# Rebuilding a nanobody's grip on BrxF, one trial at a time

The target is BrxF, a P-loop-containing protein from the BREX-3 system of Clostridium; BREX systems defend bacteria against phages. The binder is a nanobody, a single antibody domain that reaches its target mainly through three loops, CDR1, CDR2 and CDR3. Every structure here was predicted, every verdict on binding was inferred from those predictions, and nothing was measured.

Target sequence: MTDAVAAAKSKRNKLIIVNTKKVAFEKAIAAIGLDCINLNLLLSEKLLEIPVSKRSRSVDSFIKDLIKSNNMNTLALSNYELLFLPELKQDPMRLFEDLSKERVILIVWEGRYENNSLYYAEPWHREYREYKDLDAIIVQGNI

Starting binder sequence: EVQLVESGGGLVQAGGSLRLSCVASGITDSISKMAWYRQPPGNERDWVATILRALTFYADSVKGRFTVSRDNAKNTLYLQMNSLEPEDTATYYCWDSSNYIWGQGTLVTVSS

Residues are numbered sequentially along each chain, so binder numbers may differ from standard antibody schemes.

In the starting pose, CDR2 lay against a target helix. The binder's L55 packed on S44, L48 and L82 of the target, A54 on L48, and L52 on N40 and L82, while R53 formed a salt bridge with E45. CDR1 supplied K33, which bonded with E81, Y120 and E127 of the target, and D29, which paired with K22. In CDR3, W95 met the target's H125, S98 hydrogen-bonded to E81, and Y100 packed on G111 and Y120. Framework residues Y37, W47 and W102 rested on H125, R126 and W124.

Each trial altered the best design so far, called the reference. A variant became the new reference only if it was predicted to bind better.

## Trial 1: S98N

The interface with the target after S98N, a CDR3 mutation, was plausibly about as stable as before. S98 had hydrogen-bonded to the target's E81; N98 made only slight contact with K22, E81 and E110. The salt bridge from the binder's D29 to K22 and the packing of Y100 on G111 also disappeared. Both side chains are small, polar and uncharged, which may be why the prediction hardly changed. The starting design remained the reference.

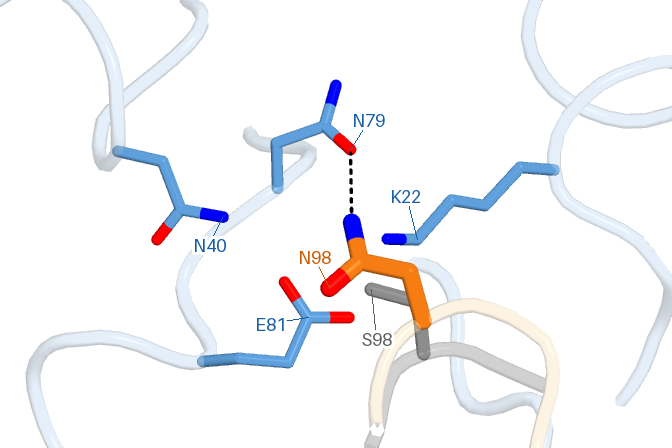
Close-up of S98N, with the old side chain in gray, the new one in orange and target residues K22, N40, N79 and E81 in blue. Here and below, any dashes link polar atoms that lie close in one sampled model; only those that persist from model to model count as bonds in the text.

## Trial 2: A54V/S98G/Y100F

Per the model, binding after A54V/S98G/Y100F, relative to the reference, moved downward. In the reference, A54 in CDR2 packed on the target's L48, S98 hydrogen-bonded to E81, and Y100 packed on G111 and Y120. The variant's pose was too uncertain for its new contacts to be read. Glycine has no side chain with which to replace serine's hydrogen bond, a plausible part of the loss, but the three mutations cannot be separated. None was kept.

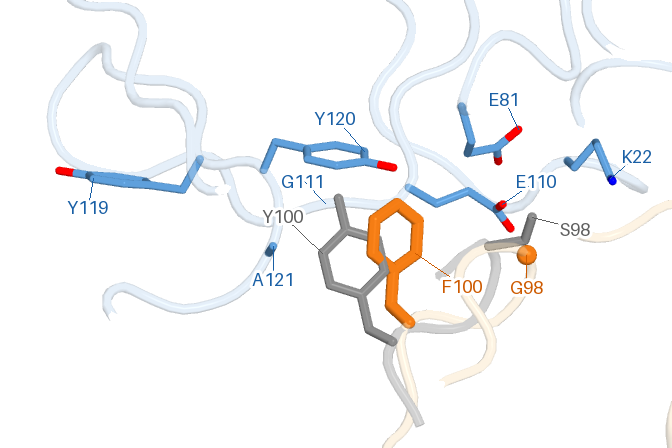
Close-up of S98G and Y100F with target residues K22, E81, E110, G111, Y119, Y120 and A121.

## Trial 3: T50L/A54I

Probably, T50L/A54I left the binder binding the target far less tightly. Both positions are in CDR2. T50 had only brushed the target's L85, and A54 had packed on L48. No dependable placement emerged for either new side chain. Both replacements are bulkier and more greasy, so crowding against the helix is one possible reason, though the trial does not show which mutation mattered more. The reference was unchanged.

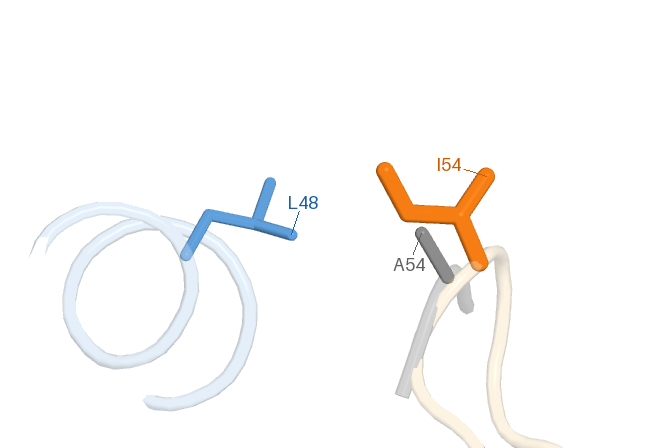
Close-up of A54I beside target residue L48.

## Trial 4: A54Y

With A54Y introduced into the binder, binding to the target was predicted to weaken. This trial tested position 54 alone. Y54 still packed on the target's L48, just as A54 had, but elsewhere the binder's K33 lost its hydrogen bond to Y120. The large aromatic ring may have fitted only at some cost to its surroundings. Keeping the local contact was evidently not enough, and A54 stayed in the reference.

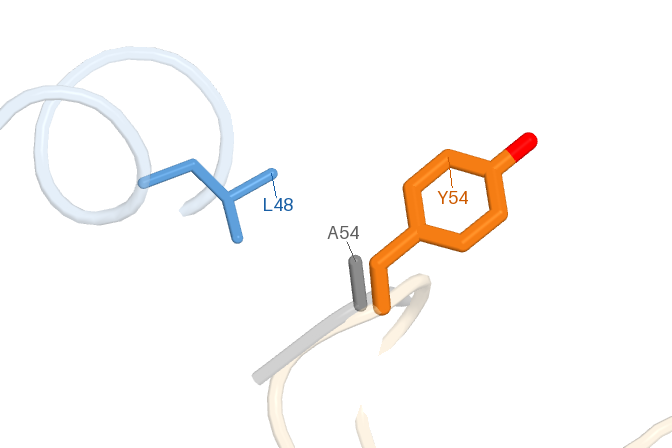
Close-up of A54Y beside target residue L48.

## Trial 5: L55Y

The interface with the target after L55Y was plausibly far less stable. L55, in CDR2, had packed on S44, L48 and L82 of the target, a largely greasy contact between two stretches of helix. Y55 could not be positioned reliably, so its own contacts are unknown. Tyrosine is bulkier than leucine and carries a polar hydroxyl, either of which could suit this site poorly. The reference kept L55.

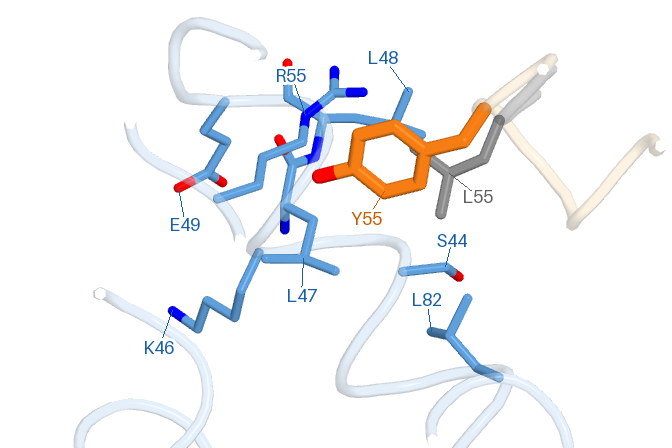
Close-up of L55Y, the variant laid onto the earlier design's pose, with target residues S44, K46, L47, L48, E49, R55 and L82.

## Trial 6: K33Q/S98A

Per the model, binding after K33Q/S98A, relative to the reference, moved downward. K33, in CDR1, had formed a salt bridge with the target's E127, hydrogen bonds to Y120 and to the backbone of E81, and packing on E81 and L85. Q33 only grazed E81, L82, L85 and Y120. A98 lightly touched E81 and E110, without serine's hydrogen bond. The binder's I31 also came away from L41 and N79, and Y37 lost its hydrogen bond to H125, although R53 gained packing on S44. Glutamine has no charge to offer E127, a likely contributor, but S98A shares the blame. Neither mutation was carried forward.

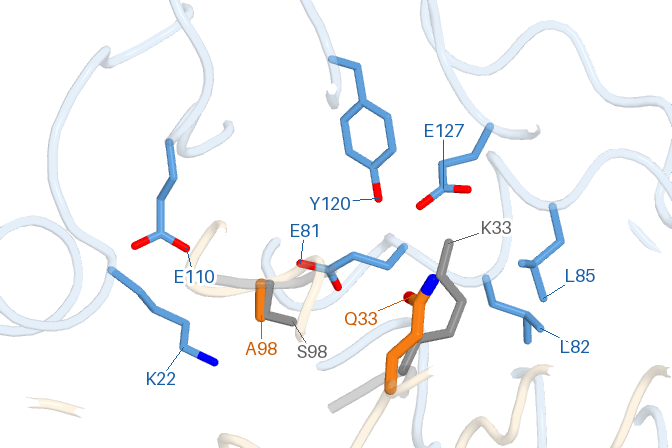
Close-up of K33Q and S98A with target residues K22, E81, L82, L85, E110, Y120 and E127.

## Trial 7: S97Y

Probably, S97Y left the binder binding the target far less tightly. S97, in CDR3, had made only light contact with E81 and Y120 of the target. With tyrosine there, the model gave no trustworthy arrangement. A small side chain had been replaced by a large ring, so a clash in a tight space is a reasonable guess. The reference stayed as it was.

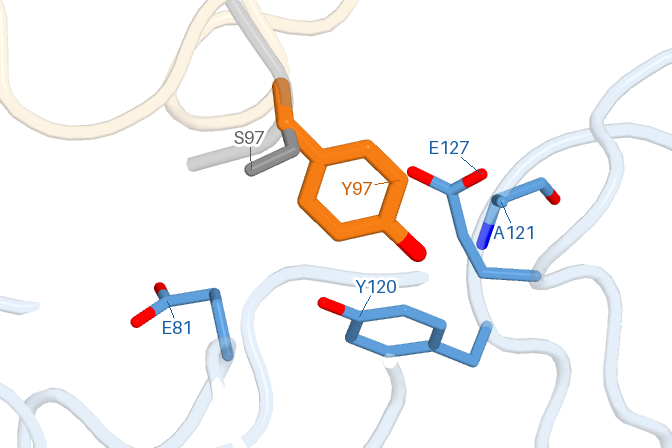
Close-up of S97Y with target residues E81, Y120, A121 and E127.

## Trial 8: L55E

With L55E introduced into the binder, binding to the target was predicted to weaken greatly. This was a second test of the CDR2 leucine that packed on S44, L48 and L82 of the target. The new side chain's position could not be trusted. Glutamate is charged, and burying a charge against leucines is usually costly, which probably explains the prediction. L55 remained in the reference.

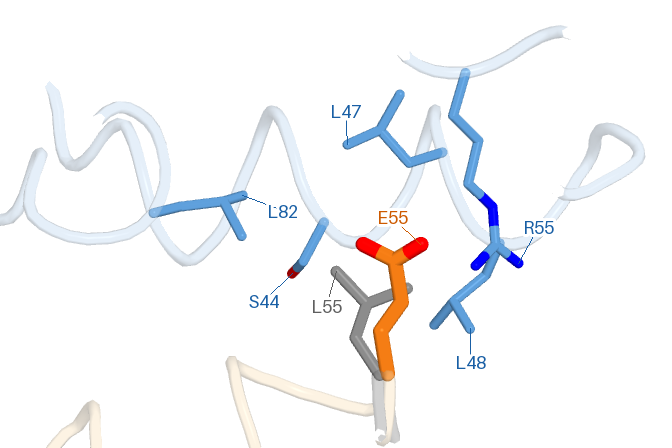
Close-up of L55E, the variant laid onto the earlier design's pose, with target residues S44, L47, L48, R55 and L82.

## Trial 9: L52S/W95R/S98H

The interface with the target after L52S/W95R/S98H was plausibly far less stable. L52, in CDR2, had packed on the target's N40 and L82. In CDR3, W95 had both packed on and hydrogen-bonded to H125, while S98 had hydrogen-bonded to E81. The replacements had no settled positions. Serine is too small and polar to replace leucine's greasy contact, and arginine lacks tryptophan's aromatic rings; either change could have contributed, and the trial cannot apportion the loss. All three were dropped.

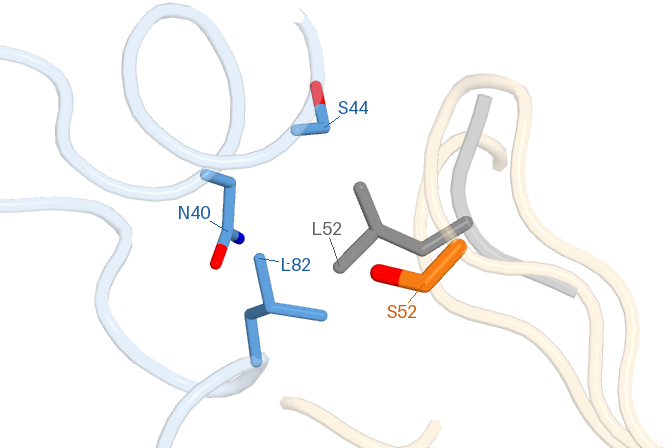
Close-up of L52S, the variant laid onto the earlier design's pose, with target residues N40, S44 and L82.

## Trial 10: R53G

Per the model, binding after R53G, relative to the reference, moved sharply downward. R53, in CDR2, had packed on the target's L41, hydrogen-bonded to S44 and formed a salt bridge with E45. Glycine has no side chain to do any of this, and the variant's pose was unreliable. Losing both the charge and the reach of arginine is the likely reason. The reference still carried R53.

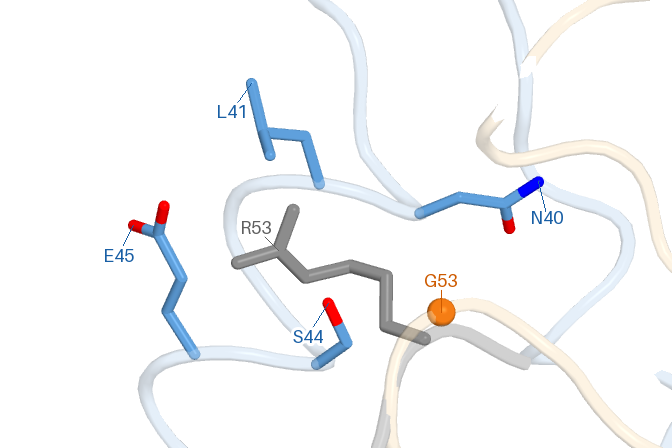
Close-up of R53G with target residues N40, L41, S44 and E45.

## Trial 11: D29S/L52V/S98D

Probably, D29S/L52V/S98D left the binder binding the target more tightly. S29, in CDR1, had no lasting contact, so the salt bridge from D29 to the target's K22 was gone. D98, in CDR3, formed a salt bridge with K22 instead, though its negative charge also sat near that of E81. V52, in CDR2, packed on N40 and L82 as leucine had. The binder's I31 lost its packing on N79, and R53 its hydrogen bond to S44. The new charge pairing at D98 may have helped, but the three mutations were never separated. All three entered the new reference.

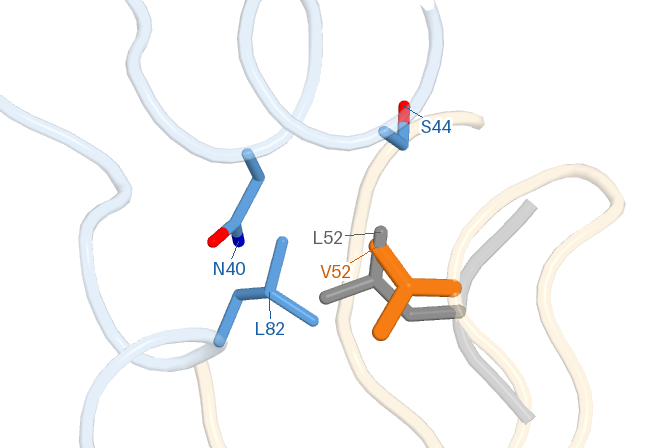
Close-up of L52V with target residues N40, S44 and L82.

## Trial 12: A54R

With A54R introduced into the binder, binding to the target was predicted to improve. A54 had packed on the target's L48, whereas R54 touched it only lightly. Elsewhere, the backbone of the binder's I31 gained a hydrogen bond to N40, and D98 packed on E81. The contacts at position 54 do not explain the gain, and the changes elsewhere may be only part of it. R54 joined D29S, L52V and S98D in the new reference.

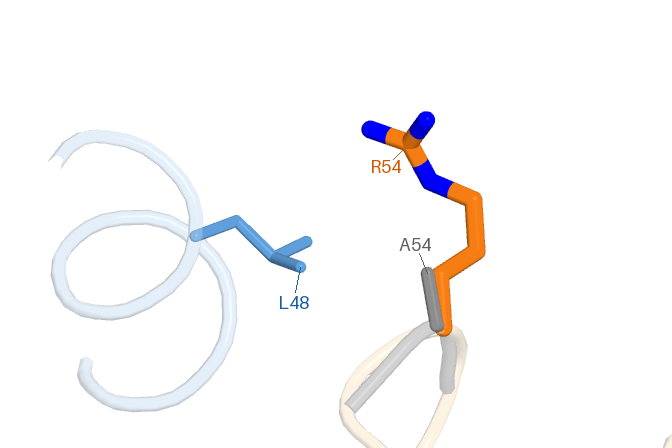
Close-up of A54R beside target residue L48.

## Trial 13: K33Y/W95L

The interface with the target after K33Y/W95L was plausibly far less stable. Y33 kept the packing on the target's E81 and L85 but lost lysine's hydrogen bonds and its salt bridge with E127. W95 had packed on Y120, H125 and E127; L95 barely reached H125. The binder's Y37 also lost its contacts with H125, and I31 its backbone hydrogen bond to N40. New contacts from F57 to L82, and from Y100 to H125 and E127, did not make up for this. Losing a positive charge and an aromatic side chain together is the likely reason, in unknown proportions. The reference was retained.

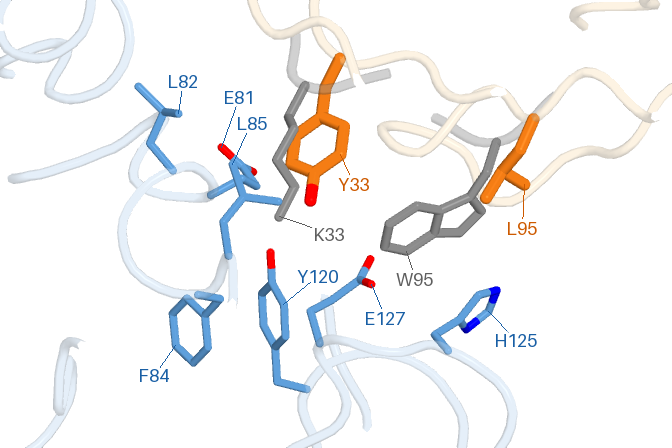
Close-up of K33Y and W95L with target residues E81, L82, F84, L85, Y120, H125 and E127.

## Trial 14: K33R/L55W/Y100F

Per the model, binding after K33R/L55W/Y100F, relative to the reference, moved sharply downward. K33 had its usual bonds with E81, Y120 and E127 of the target; L55 packed on S44, L47, L48 and L82; Y100 packed on E110, G111 and Y120. None of the new side chains could be placed with confidence. Arginine preserves the positive charge, so charge loss cannot be the reason here. Tryptophan's bulk at position 55 is a plausible one, but the trial does not isolate it. The reference did not change.

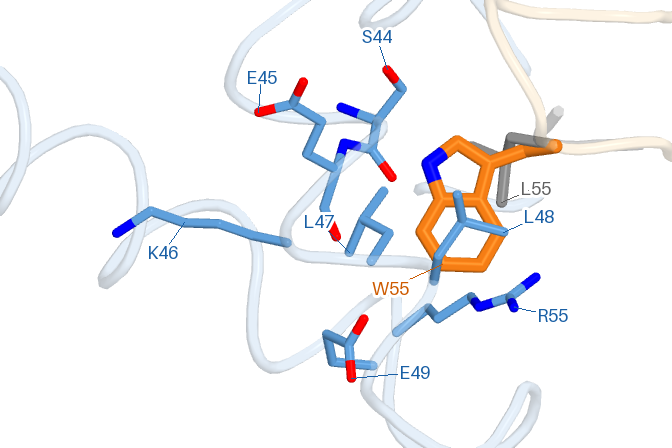
Close-up of L55W, the variant laid onto the earlier design's pose, with target residues S44, E45, K46, L47, L48, E49 and R55.

## Trial 15: R54Y/F57V/Y100L

Probably, R54Y/F57V/Y100L left the binder binding the target far less tightly. R54 had touched the target's L48 lightly, F57 in CDR2 had packed on L85 and E87, and Y100 had packed on E110, G111 and Y120. The variant's contacts could not be read. Valine and leucine are both smaller than the aromatic residues they replaced, so lost packing is a fair inference, with no way to rank the three mutations. R54, F57 and Y100 all stayed.

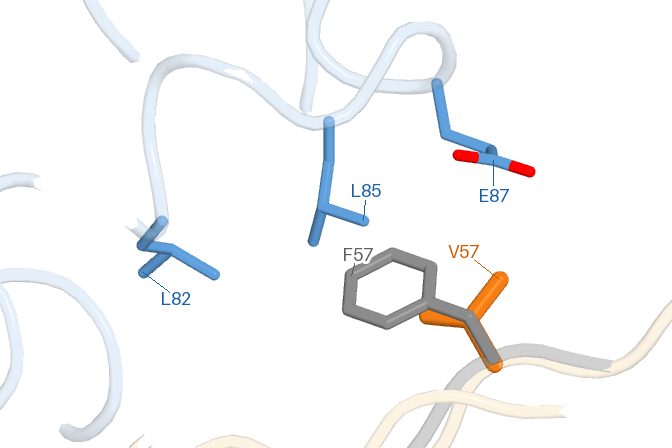
Close-up of F57V, the variant laid onto the earlier design's pose, with target residues L82, L85 and E87.

## Trial 16: I31D/F57L

With I31D/F57L introduced into the binder, binding to the target was predicted to improve. I31, in CDR1, had packed on the target's N38 and L41. D31 hydrogen-bonded to N38 and packed on N79, while the backbone at position 31 kept its hydrogen bond to N40. L57 preserved the packing on L85 and E87. The binder's S97 gained packing on E81, but L55 lost its contacts with S44 and L82, and D98 its packing on E81. A polar side chain among asparagines is a sensible match, though F57L may also have contributed. Both mutations entered the new reference.

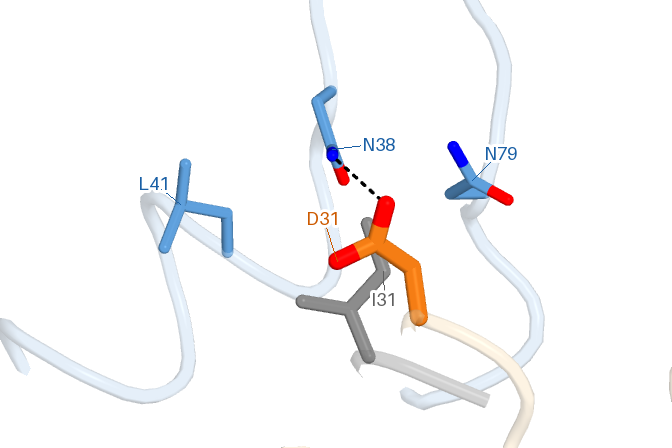
Close-up of I31D with target residues N38, L41 and N79.

## Trial 17: D31L

The interface with the target after D31L was plausibly less stable. D31 had hydrogen-bonded to N38 and packed on N79 of the target, and its backbone had bonded to N40. L31 held no lasting contact. The binder's L57 also lost its packing on L85, while K33 gained packing on L82. Leucine cannot hydrogen-bond through its side chain, which probably matters beside these asparagines. D31 was kept.

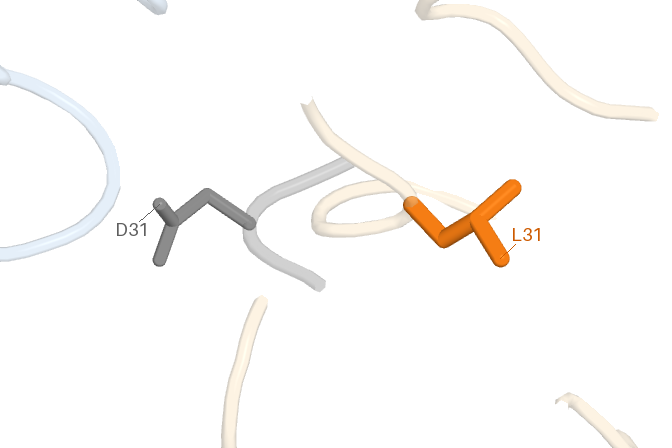
Close-up of D31L, the old binder laid onto the new pose, with no target residue close enough to be drawn.

## Trial 18: R53K

Per the model, binding after R53K, relative to the reference, moved downward. R53 had packed on the target's L41 and S44; K53 kept only L41. Lysine has the same positive charge, so charge alone does not seem to satisfy this site. Arginine's larger, flatter end group may cover the helix better. R53 stayed in the reference.

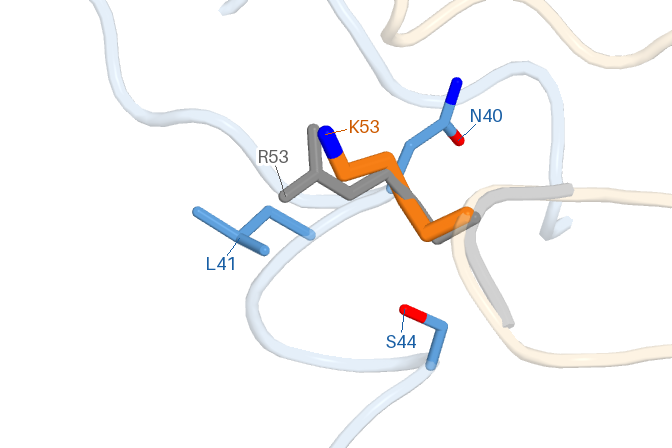
Close-up of R53K with target residues N40, L41 and S44.

## The final design

The best design was the one from trial 16, carrying D29S, I31D, L52V, A54R, F57L and S98D. It was predicted to bind far better than the starting design, with a confidently modelled interface.

Final binder sequence: EVQLVESGGGLVQAGGSLRLSCVASGITSSDSKMAWYRQPPGNERDWVATIVRRLTLYADSVKGRFTVSRDNAKNTLYLQMNSLEPEDTATYYCWDSDNYIWGQGTLVTVSS

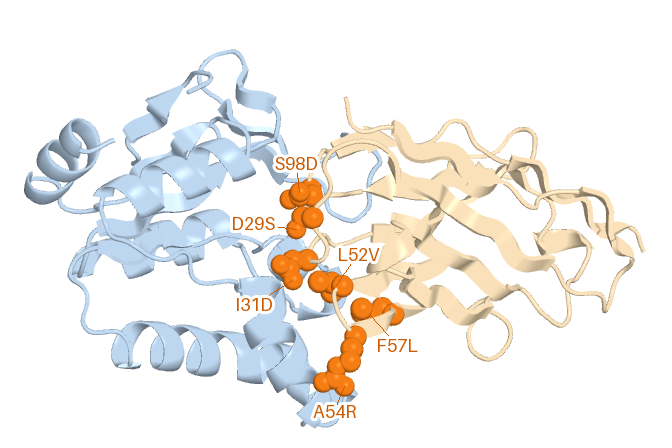
The whole final complex, with the target in pale blue, the binder in pale orange and the side chains that differ from the start as orange spheres.

## What this target wants from a binder

The predictions favor a CDR2 that lies closely on the target's helix around L41 to L48. Position 55 needs leucine: tyrosine and glutamate each failed alone in the model, and tryptophan failed in company. Position 53 needs arginine, since neither glycine nor lysine sufficed. Position 52 suits a modest greasy residue that can pack on N40 and L82, such as valine or leucine. At position 54, arginine was favored over alanine and tyrosine lost ground, for reasons the contacts leave open. Position 57 tolerated leucine in place of phenylalanine, at least alongside I31D.

In CDR1, the predictions favor aspartate over leucine at position 31, facing N38 and N79. Lysine at 33 looks valuable for its links to E81, Y120 and E127; every replacement lost ground, but always with another mutation present.

In CDR3, tryptophan at 95 and tyrosine at 100 are best kept, though their replacements were never tested alone. Position 97 should stay small. Aspartate at 98 can pair with K22, though E81 and E110 lie close enough to repel it, and its benefit was not isolated. The salt bridge from D29 to K22 appears dispensable, because the prediction held or improved in trials that lost it.

Above all, the predictions advise against bulk or charge at position 55, a large ring at 97, and trading away the arginine at 53.